Reading a nanobody interface, one replacement at a time

The most distinctive feature of this site is a lysine on a target helix: a long, positively charged side chain with greasy neighbours on the same helix. A binder has to satisfy that charge and cover the nonpolar surface beside it. The target is a riboflavin biosynthesis protein from Bacillales, possibly one domain of it, and the binder is a nanobody, which reaches the target mainly through three loops, CDR1, CDR2 and CDR3.

Target sequence: MLVKYKSAFKKIAMGLLSYMPDLKDIKTLTETIHRYEEDEKSKLYLWKKDDDFVGVIGFTEQADGTRLLEHVCVNPSFRSEGIGVKMVCTLEDRLDAKFIGNESTEPFLNNCQSHRTNLET
Starting nanobody: QVQLQESGGGLVQAGGSLRLSCAASGSILGFAFMGWYRQAPGKQRELVAVIVAPLIEYADSVKGRFTISRDNAKNTVYLQMDSLRPEDTAVYYCNAVQFSREPGDYWGQGTQVTVSS

Predicted complex (target, then binder):
Amino acid sequence: MLVKYKSAFKKIAMGLLSYMPDLKDIKTLTETIHRYEEDEKSKLYLWKKDDDFVGVIGFTEQADGTRLLEHVCVNPSFRSEGIGVKMVCTLEDRLDAKFIGNESTEPFLNNCQSHRTNLET
Amino acid sequence: QVQLQESGGGLVQAGGSLRLSCAASGSILGFAFMGWYRQAPGKQRELVAVIVAPLIEYADSVKGRFTISRDNAKNTVYLQMDSLRPEDTAVYYCNAVQFSREPGDYWGQGTQVTVSS
Repeated sequence: MLVKYKSAFKKIAMGLLSYMPDLKDIKTLTETIHRYEEDEKSKLYLWKKDDDFVGVIGFTEQADGTRLLEHVCVNPSFRSEGIGVKMVCTLEDRLDAKFIGNESTEPFLNNCQSHRTNLET
Repeated sequence: QVQLQESGGGLVQAGGSLRLSCAASGSILGFAFMGWYRQAPGKQRELVAVIVAPLIEYADSVKGRFTISRDNAKNTVYLQMDSLRPEDTAVYYCNAVQFSREPGDYWGQGTQVTVSS
């Protein structure tokens, strides 16, 4: 279940985002979260399973109206459950929009499209 | 419920060493954040060292002298403190945040470190 980021979740979001390869130090993590807090075009969500947050997903709406999916991370203990793909598909459905990806998020987008195609057959 | 048990504090001469330990027990999914803070008399609590997944950060005042490490099998975080100085005198607190929605912040009771000149 997607939950919108709040500042109360900052340390949890740091722990989840620390698995992103481009977030190489705690200063960069902190600056990235600060951008999600301050920039109205950047949105961060966490994925709740039962009472625990096990994933994080973030995007930025660009000047041309496209939505760049910047961050998708799942707690390593939960990665066999397809949570990354679920987050992408659920968020696209909630927003009635499609994301464009980057090097690290593109695989989740591709797998989300495959899941949608399989369900339609 | 997570519980934190600190150990290893005490009195030491300047230039000496101490090793602090903080063992976490209870229902655990894993920790988003584990670290050490300290509070000297009349000062605000300050970050000393922290682990966030593979990332480690130290306060500038302790870099090169303190080393934080983690034993995942024991759910324990350590603070090795070398070349201790009188200004390191403080109560040292273990902090952990697990991947729980509420409230997520757990603190140990604190352990006194006193460095005599």

Residues are numbered sequentially along each chain, not by an antibody scheme. The lysine is K11 of the target. In the starting model, the binder's D105 forms a salt bridge with it, N95 hydrogen-bonds to it, and F33 and V97 lie against it. Further along, F99 covers the target's G15 and L16, R101 pairs with D51, and the CDR2 loop, residues 52 to 57, rests on M14, S18, Y19 and the stretch from K24 to L29. All structures and outcomes here are computed, not measured: each effect comes from how a structure prediction model scores the interface, and no experiment has confirmed any of them.

The first mutant carries A53V in CDR2 with F99W and R101S in CDR3. A53 touches the target's Y19. F99 covers G15 and L16 and shares a backbone hydrogen bond with F53. R101 makes a salt bridge with D51 but sits close to K48, another positive charge. If this mutant is tested, it should come out behind the baseline, which stays as it is. The model finds no dependable placement for the altered complex, so the contacts don't explain the result.

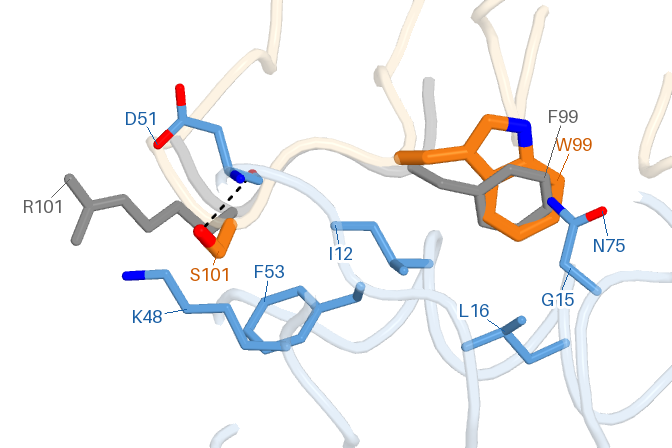
Close-up of F99W and R101S near the target's G15, L16, K48, D51 and F53, with the old side chains in gray, the new ones in orange and the target's residues in blue. Each close-up shows one of several predicted models, with close polar atoms joined by dashes; some don't hold up in repeat predictions, and the text doesn't count them.

The second mutant keeps R101 and carries only A53V and F99W, at the same contacts with Y19, G15, L16 and F53. If the binder is given this pair, it will likely bind the target much worse, so the baseline is unchanged. Again no placement is trustworthy. R101S is therefore not needed for the fall, and its presence in the previous mutant seems to soften it. Valine's extra bulk beside Y19 may be part of the problem, though F99W is not separated from it.

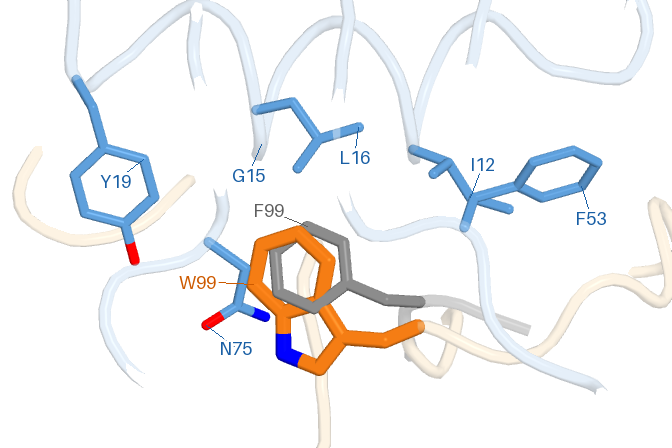
Close-up of F99W beside the target's I12, G15, L16 and F53.

Next come L29H in CDR1 and F99Y in CDR3. L29 only just reaches the target's D52, while F99 holds its place over G15 and L16. The binder is altered by both replacements, and its predicted grip on the target is thereby tightened. H29 now lies against D52 and hydrogen-bonds to it, while Y99 keeps every contact F99 had. A polar side chain probably suits the acidic D52 better than leucine, but the two changes are not tested apart. Both carry forward into the new baseline.

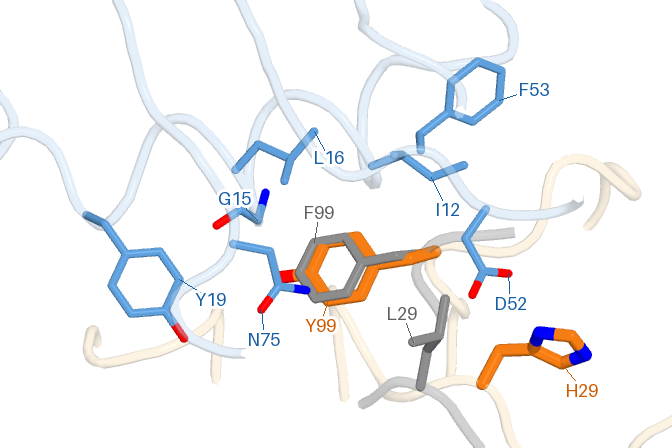
Close-up of L29H and F99Y near the target's D52, G15, L16 and F53.

From this baseline, a mutant combines V97P, R101K and D105A, all in CDR3. V97 lies against K11, D105 forms the salt bridge with K11, and R101 touches F53, shares a backbone hydrogen bond with D51 and still sits near K48. If this mutant is tested, it should come out far behind the baseline, which stays. The modelled placement can't be relied on. One likely contributor is D105A, since alanine has no charge to offer K11.

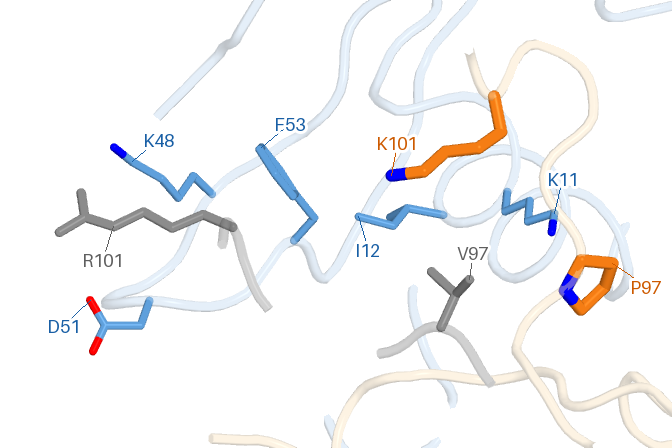
Close-up of V97P and R101K, laid onto the earlier design's pose, near the target's K11, K48, D51 and F53.

The next mutant pairs F33W in CDR1 with S100E and D105E in CDR3. F33 lies against K11, D105 holds its salt bridge there, and S100 makes only marginal contact with I12, D51, D52 and F53. If the binder is given these three, it will likely bind the target far worse, and none is kept. No new contacts can be read with confidence. S100E may be a burden, because it brings a negative charge towards the acidic D51 and D52, but the other two replacements can't be cleared.

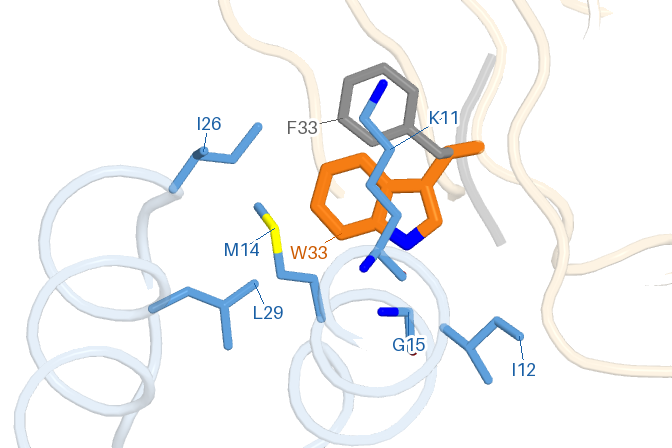
Close-up of F33W, laid onto the earlier design's pose, near the target's K11 and M14.

Another mutant carries H29A and Y99W. H29 hydrogen-bonds to D52, and Y99 covers G15 and L16 and pairs with the backbone of F53. The binder is altered at both places, and its predicted grip on the target is thereby loosened; the baseline stands. W99 keeps the old contacts and adds D52, while A29 touches nothing steadily. V50, E57 and D105 gain packing contacts with I26, D25 and K11. The lost hydrogen bond to D52 is a plausible cost that the new contacts don't repay.

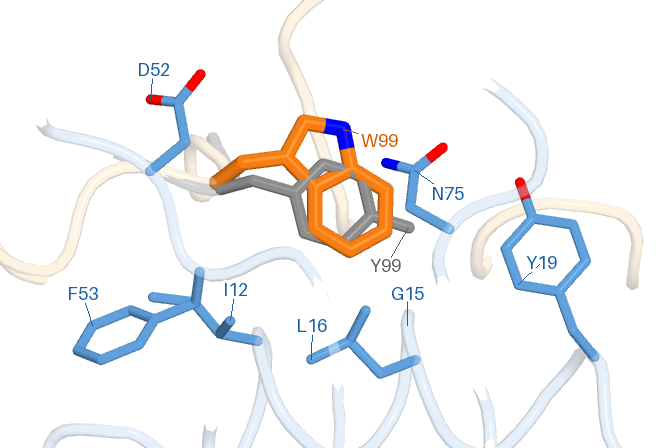
Close-up of Y99W near the target's G15, L16, D52 and F53.

V50L and E57I in CDR2 now join Y99R in CDR3. V50 barely reaches I26, E57 rests against I26, and Y99 sits over G15 and L16. If this mutant is tested, it should come out far behind the baseline, which does not change. The predicted placement is too uncertain to give contacts. Arginine brings a charge to a nonpolar patch that had an aromatic ring, which may hurt, although the CDR2 changes could share the blame.

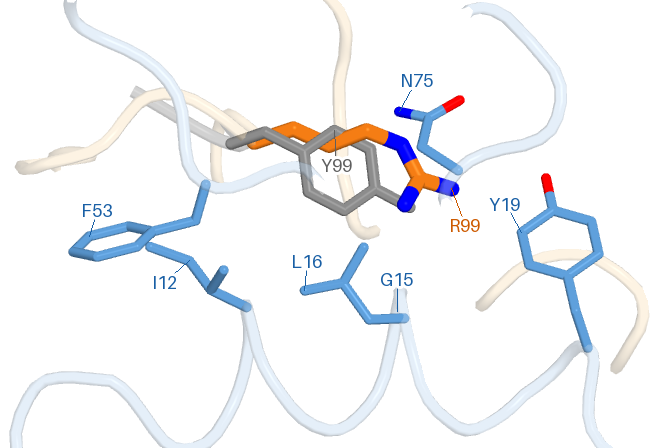
Close-up of Y99R, laid onto the earlier design's pose, near the target's G15, L16 and F53.

The following mutant has N95W and Y99M, both in CDR3. N95 hydrogen-bonds to K11, and Y99 has its usual packing and backbone pairing. If the binder is given both, it will likely bind the target worse, and the baseline is retained. W95 makes only a glancing contact with K11. M99 still covers G15 and L16 but loses the backbone hydrogen bond with F53. Elsewhere, F33 gains M14 while V52 loses it. The lost hydrogen bonds probably matter, one at each changed position.

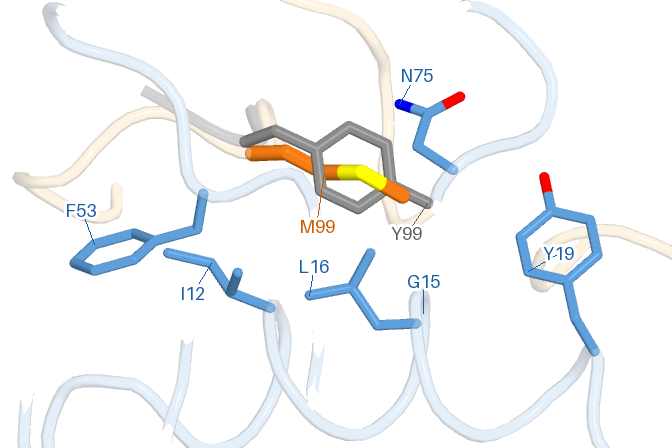
Close-up of Y99M near the target's G15, L16 and F53.

L55M in CDR2 comes with D105H in CDR3. L55 nestles among S18, K24, D25 and I26, and D105 is the partner of K11. The binder is altered by the two together, and its predicted grip on the target is thereby greatly loosened, so neither is adopted. The model gives no reliable new contacts. Histidine can't supply the negative charge that K11 loses, which may explain part of the drop; the share of L55M is unknown.

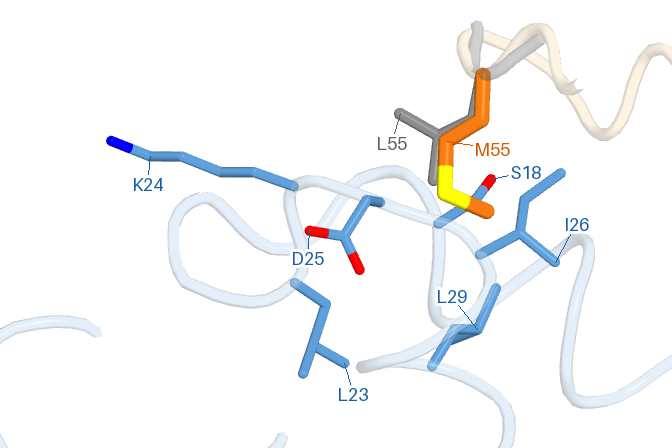
Close-up of L55M, laid onto the earlier design's pose, near the target's S18, K24, D25 and I26.

H29Y is tried with D105T. H29 hydrogen-bonds to D52, and D105 forms the salt bridge with K11. If this mutant is tested, it should come out far behind the baseline, which holds. Its placement is again unreliable. Threonine is polar but uncharged, so the loss of the salt bridge is a reasonable suspect, with H29Y not ruled out.

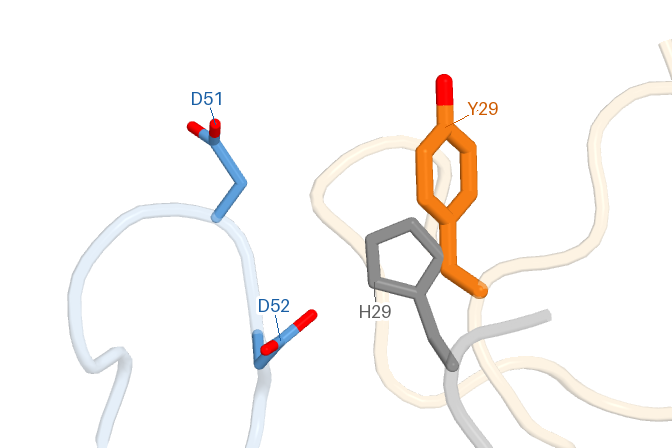
Close-up of H29Y near the target's D51 and D52.

The next mutant carries I56R in CDR2 with Y99N and D105K in CDR3. I56 just grazes I26, Y99 covers G15 and L16, and D105 pairs with K11. If the binder is given all three, it will likely bind the target far worse, and the baseline remains. No contacts can be trusted. D105K places one positive charge near another, which should repel, though the other two changes may add to the loss.

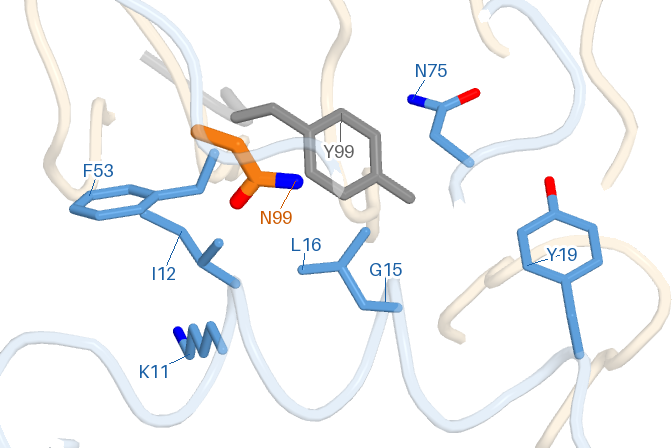
Close-up of Y99N, laid onto the earlier design's pose, near the target's I12, G15, L16 and F53.

F33W now returns, this time with R101S. F33 lies against K11; R101 touches F53 and pairs with the backbone of D51, but sits near the like charge of K48. The binder is altered by this pair, and its predicted grip on the target is thereby tightened. W33 keeps K11 and adds M14. S101 touches K48 and F53, keeps the backbone pairing and adds a side-chain hydrogen bond to the backbone of D51. Removing a positive charge from beside K48 probably helps, but the share of each change is unresolved. Both enter the baseline.

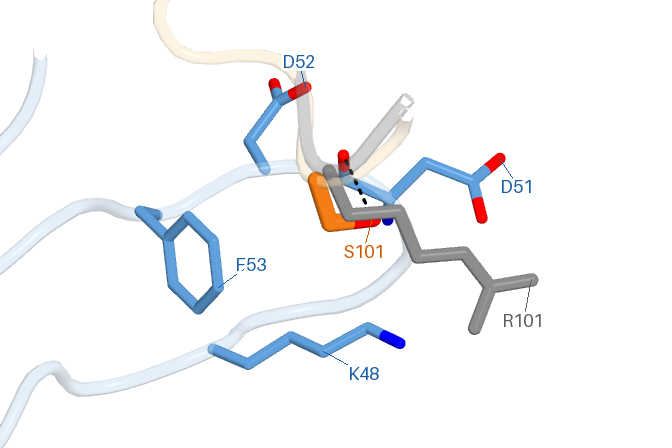
Close-up of R101S near the target's K48, D51 and F53.

On this new baseline, a mutant joins H29N, A53I and V97A. H29 bonds to D52, A53 fits against G15 and Y19, and V97 touches K11. If this mutant is tested, it should come out far behind the baseline, which is kept. The modelled pose is not dependable. Isoleucine is much larger than alanine and may crowd G15 and Y19, but three changes at once leave the cause open.

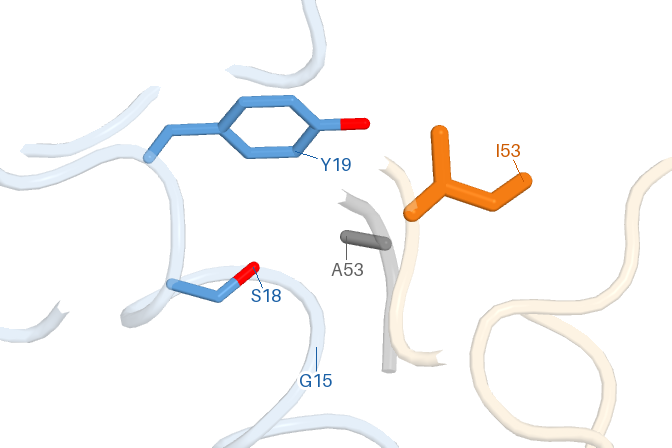
Close-up of A53I near the target's G15, S18 and Y19.

L55V and I56L in CDR2 are combined with Y99L in CDR3. L55 spans S18, K24, D25, I26 and L29, I56 has no steady contact, and Y99 now also hydrogen-bonds to the backbone of G15. If the binder is given these three, it will likely bind the target far worse, and none is taken up. New contacts can't be assigned. Leucine is nonpolar but lacks an aromatic ring, which may be what position 99 misses; L55V may also contribute.

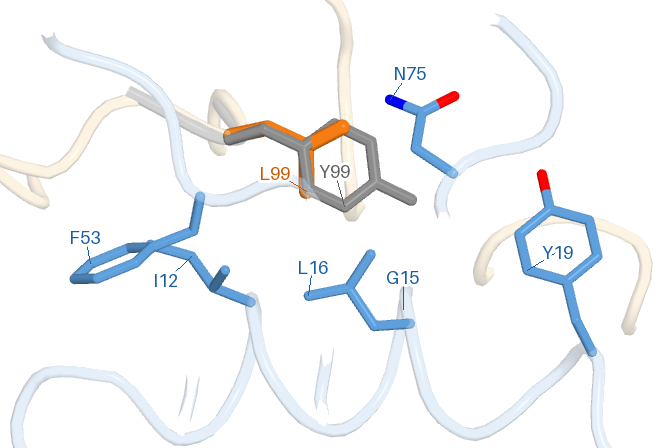
Close-up of Y99L near the target's G15, L16 and F53.

The next mutant has M34I in CDR1, E57D in CDR2 and Y99W in CDR3. M34 makes no steady contact, E57 rests on I26, and Y99 has the contacts just described. The binder is altered by all three, and its predicted grip on the target is thereby tightened. D57 stays on I26 and adds a hydrogen bond to its backbone. W99 gives up the side-chain hydrogen bond to G15 but now reaches I12 as well as G15 and L16. V50 gains I26 and V97 gains I12, while H29 loses its packing on D52 and L55 loses L29. The broader aromatic surface at 99 may help, with credit shared. All three carry forward.

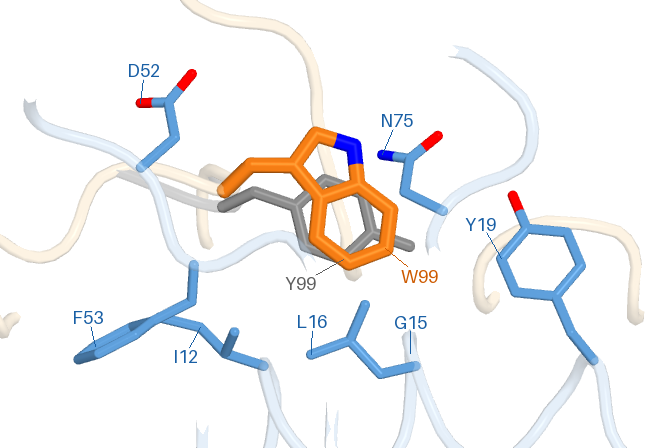
Close-up of Y99W near the target's I12, G15, L16 and F53.

A53V is tried again, now with P103A in CDR3. A53 touches G15 and Y19, and P103 only brushes A8. If this mutant is tested, it should come out far behind the baseline, which stays. V53 keeps Y19, loses G15 and gains a backbone hydrogen bond to S18. A103 touches nothing steadily, and S101 gains a hydrogen bond to K48. These contacts don't account for so large a fall, though crowding by valine remains possible.

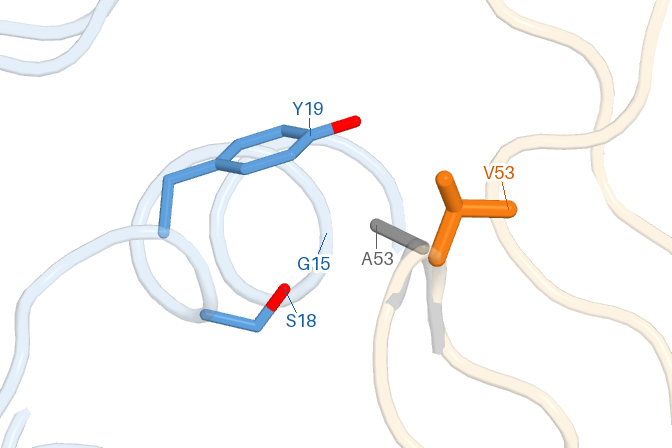
Close-up of A53V near the target's G15, S18 and Y19.

Another mutant makes W99A and S101L, both in CDR3. W99 covers I12, G15 and L16 and pairs with the backbone of F53; S101 touches K48 and F53 and hydrogen-bonds to D51. If the binder is given both, it will likely bind the target far worse, and the baseline is unchanged. A99 touches only I12 and loses the F53 pairing. L101 keeps its packing and backbone pairing but loses the side-chain hydrogen bond. Contacts from H29 to D52, V52 to M14 and V97 to I12 vanish too. Losing the large aromatic side chain probably uncovers much of the nonpolar patch.

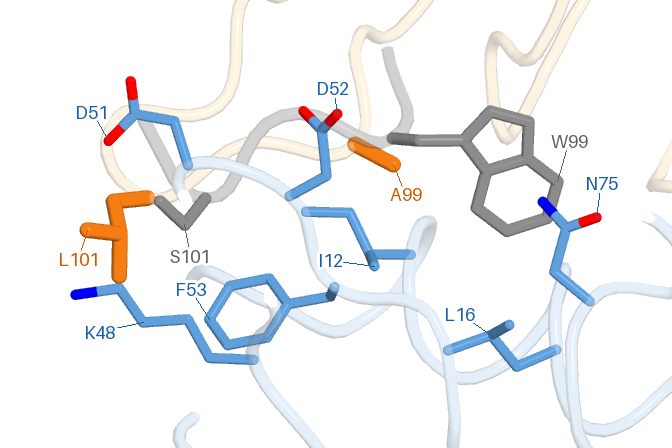
Close-up of W99A and S101L near the target's I12, L16, K48, D51 and F53.

The best design overall is therefore the baseline carrying L29H, F33W, M34I, E57D, F99W and R101S. It is predicted to bind far better than the start, with moderate confidence in its modelled interface.

Best design: QVQLQESGGGLVQAGGSLRLSCAASGSIHGFAWIGWYRQAPGKQRELVAVIVAPLIDYADSVKGRFTISRDNAKNTVYLQMDSLRPEDTAVYYCNAVQWSSEPGDYWGQGTQVTVSS

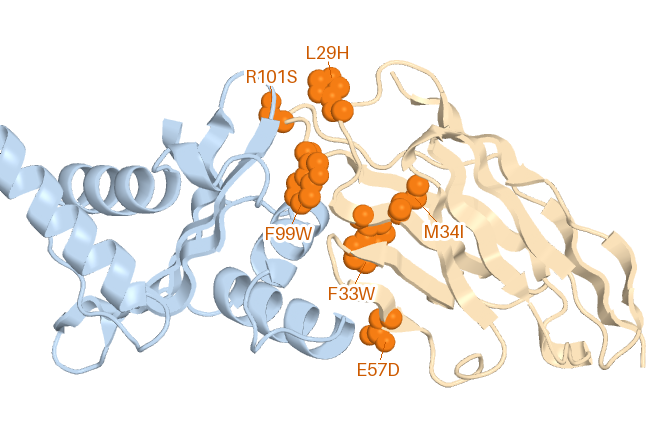
The whole complex of the best design, with the target in pale blue, the binder in pale orange and the side chains that differ from the start as orange spheres.

What the predictions favor begins at K11. They favor an acid at binder position 105: alanine, glutamate, histidine, threonine and lysine all appear in mutants that fall far behind, though never alone, so even the failure of glutamate is not pinned on it. N95 and V97 also serve K11 and are best left in place. Position 33 favors a broad aromatic that reaches both K11 and M14, although F33W succeeds in only one of its two settings.

Over I12, G15 and L16, position 99 favors a large aromatic. Arginine, asparagine, methionine, leucine and alanine all lose ground in company, while tryptophan does well or badly depending on its partners. Near K48 and D51, position 101 favors a small polar serine over a positive charge or leucine. Position 29 favors histidine facing D52.

In CDR2, keep A53 small against G15 and Y19, since valine and isoleucine appear only in losing mutants. Keep L55 among S18, K24 and I26, and use a short acid at 57 to hold the backbone of I26. Above all, avoid removing the negative charge that faces K11, adding bulk at 53, or giving up the aromatic ring at 99.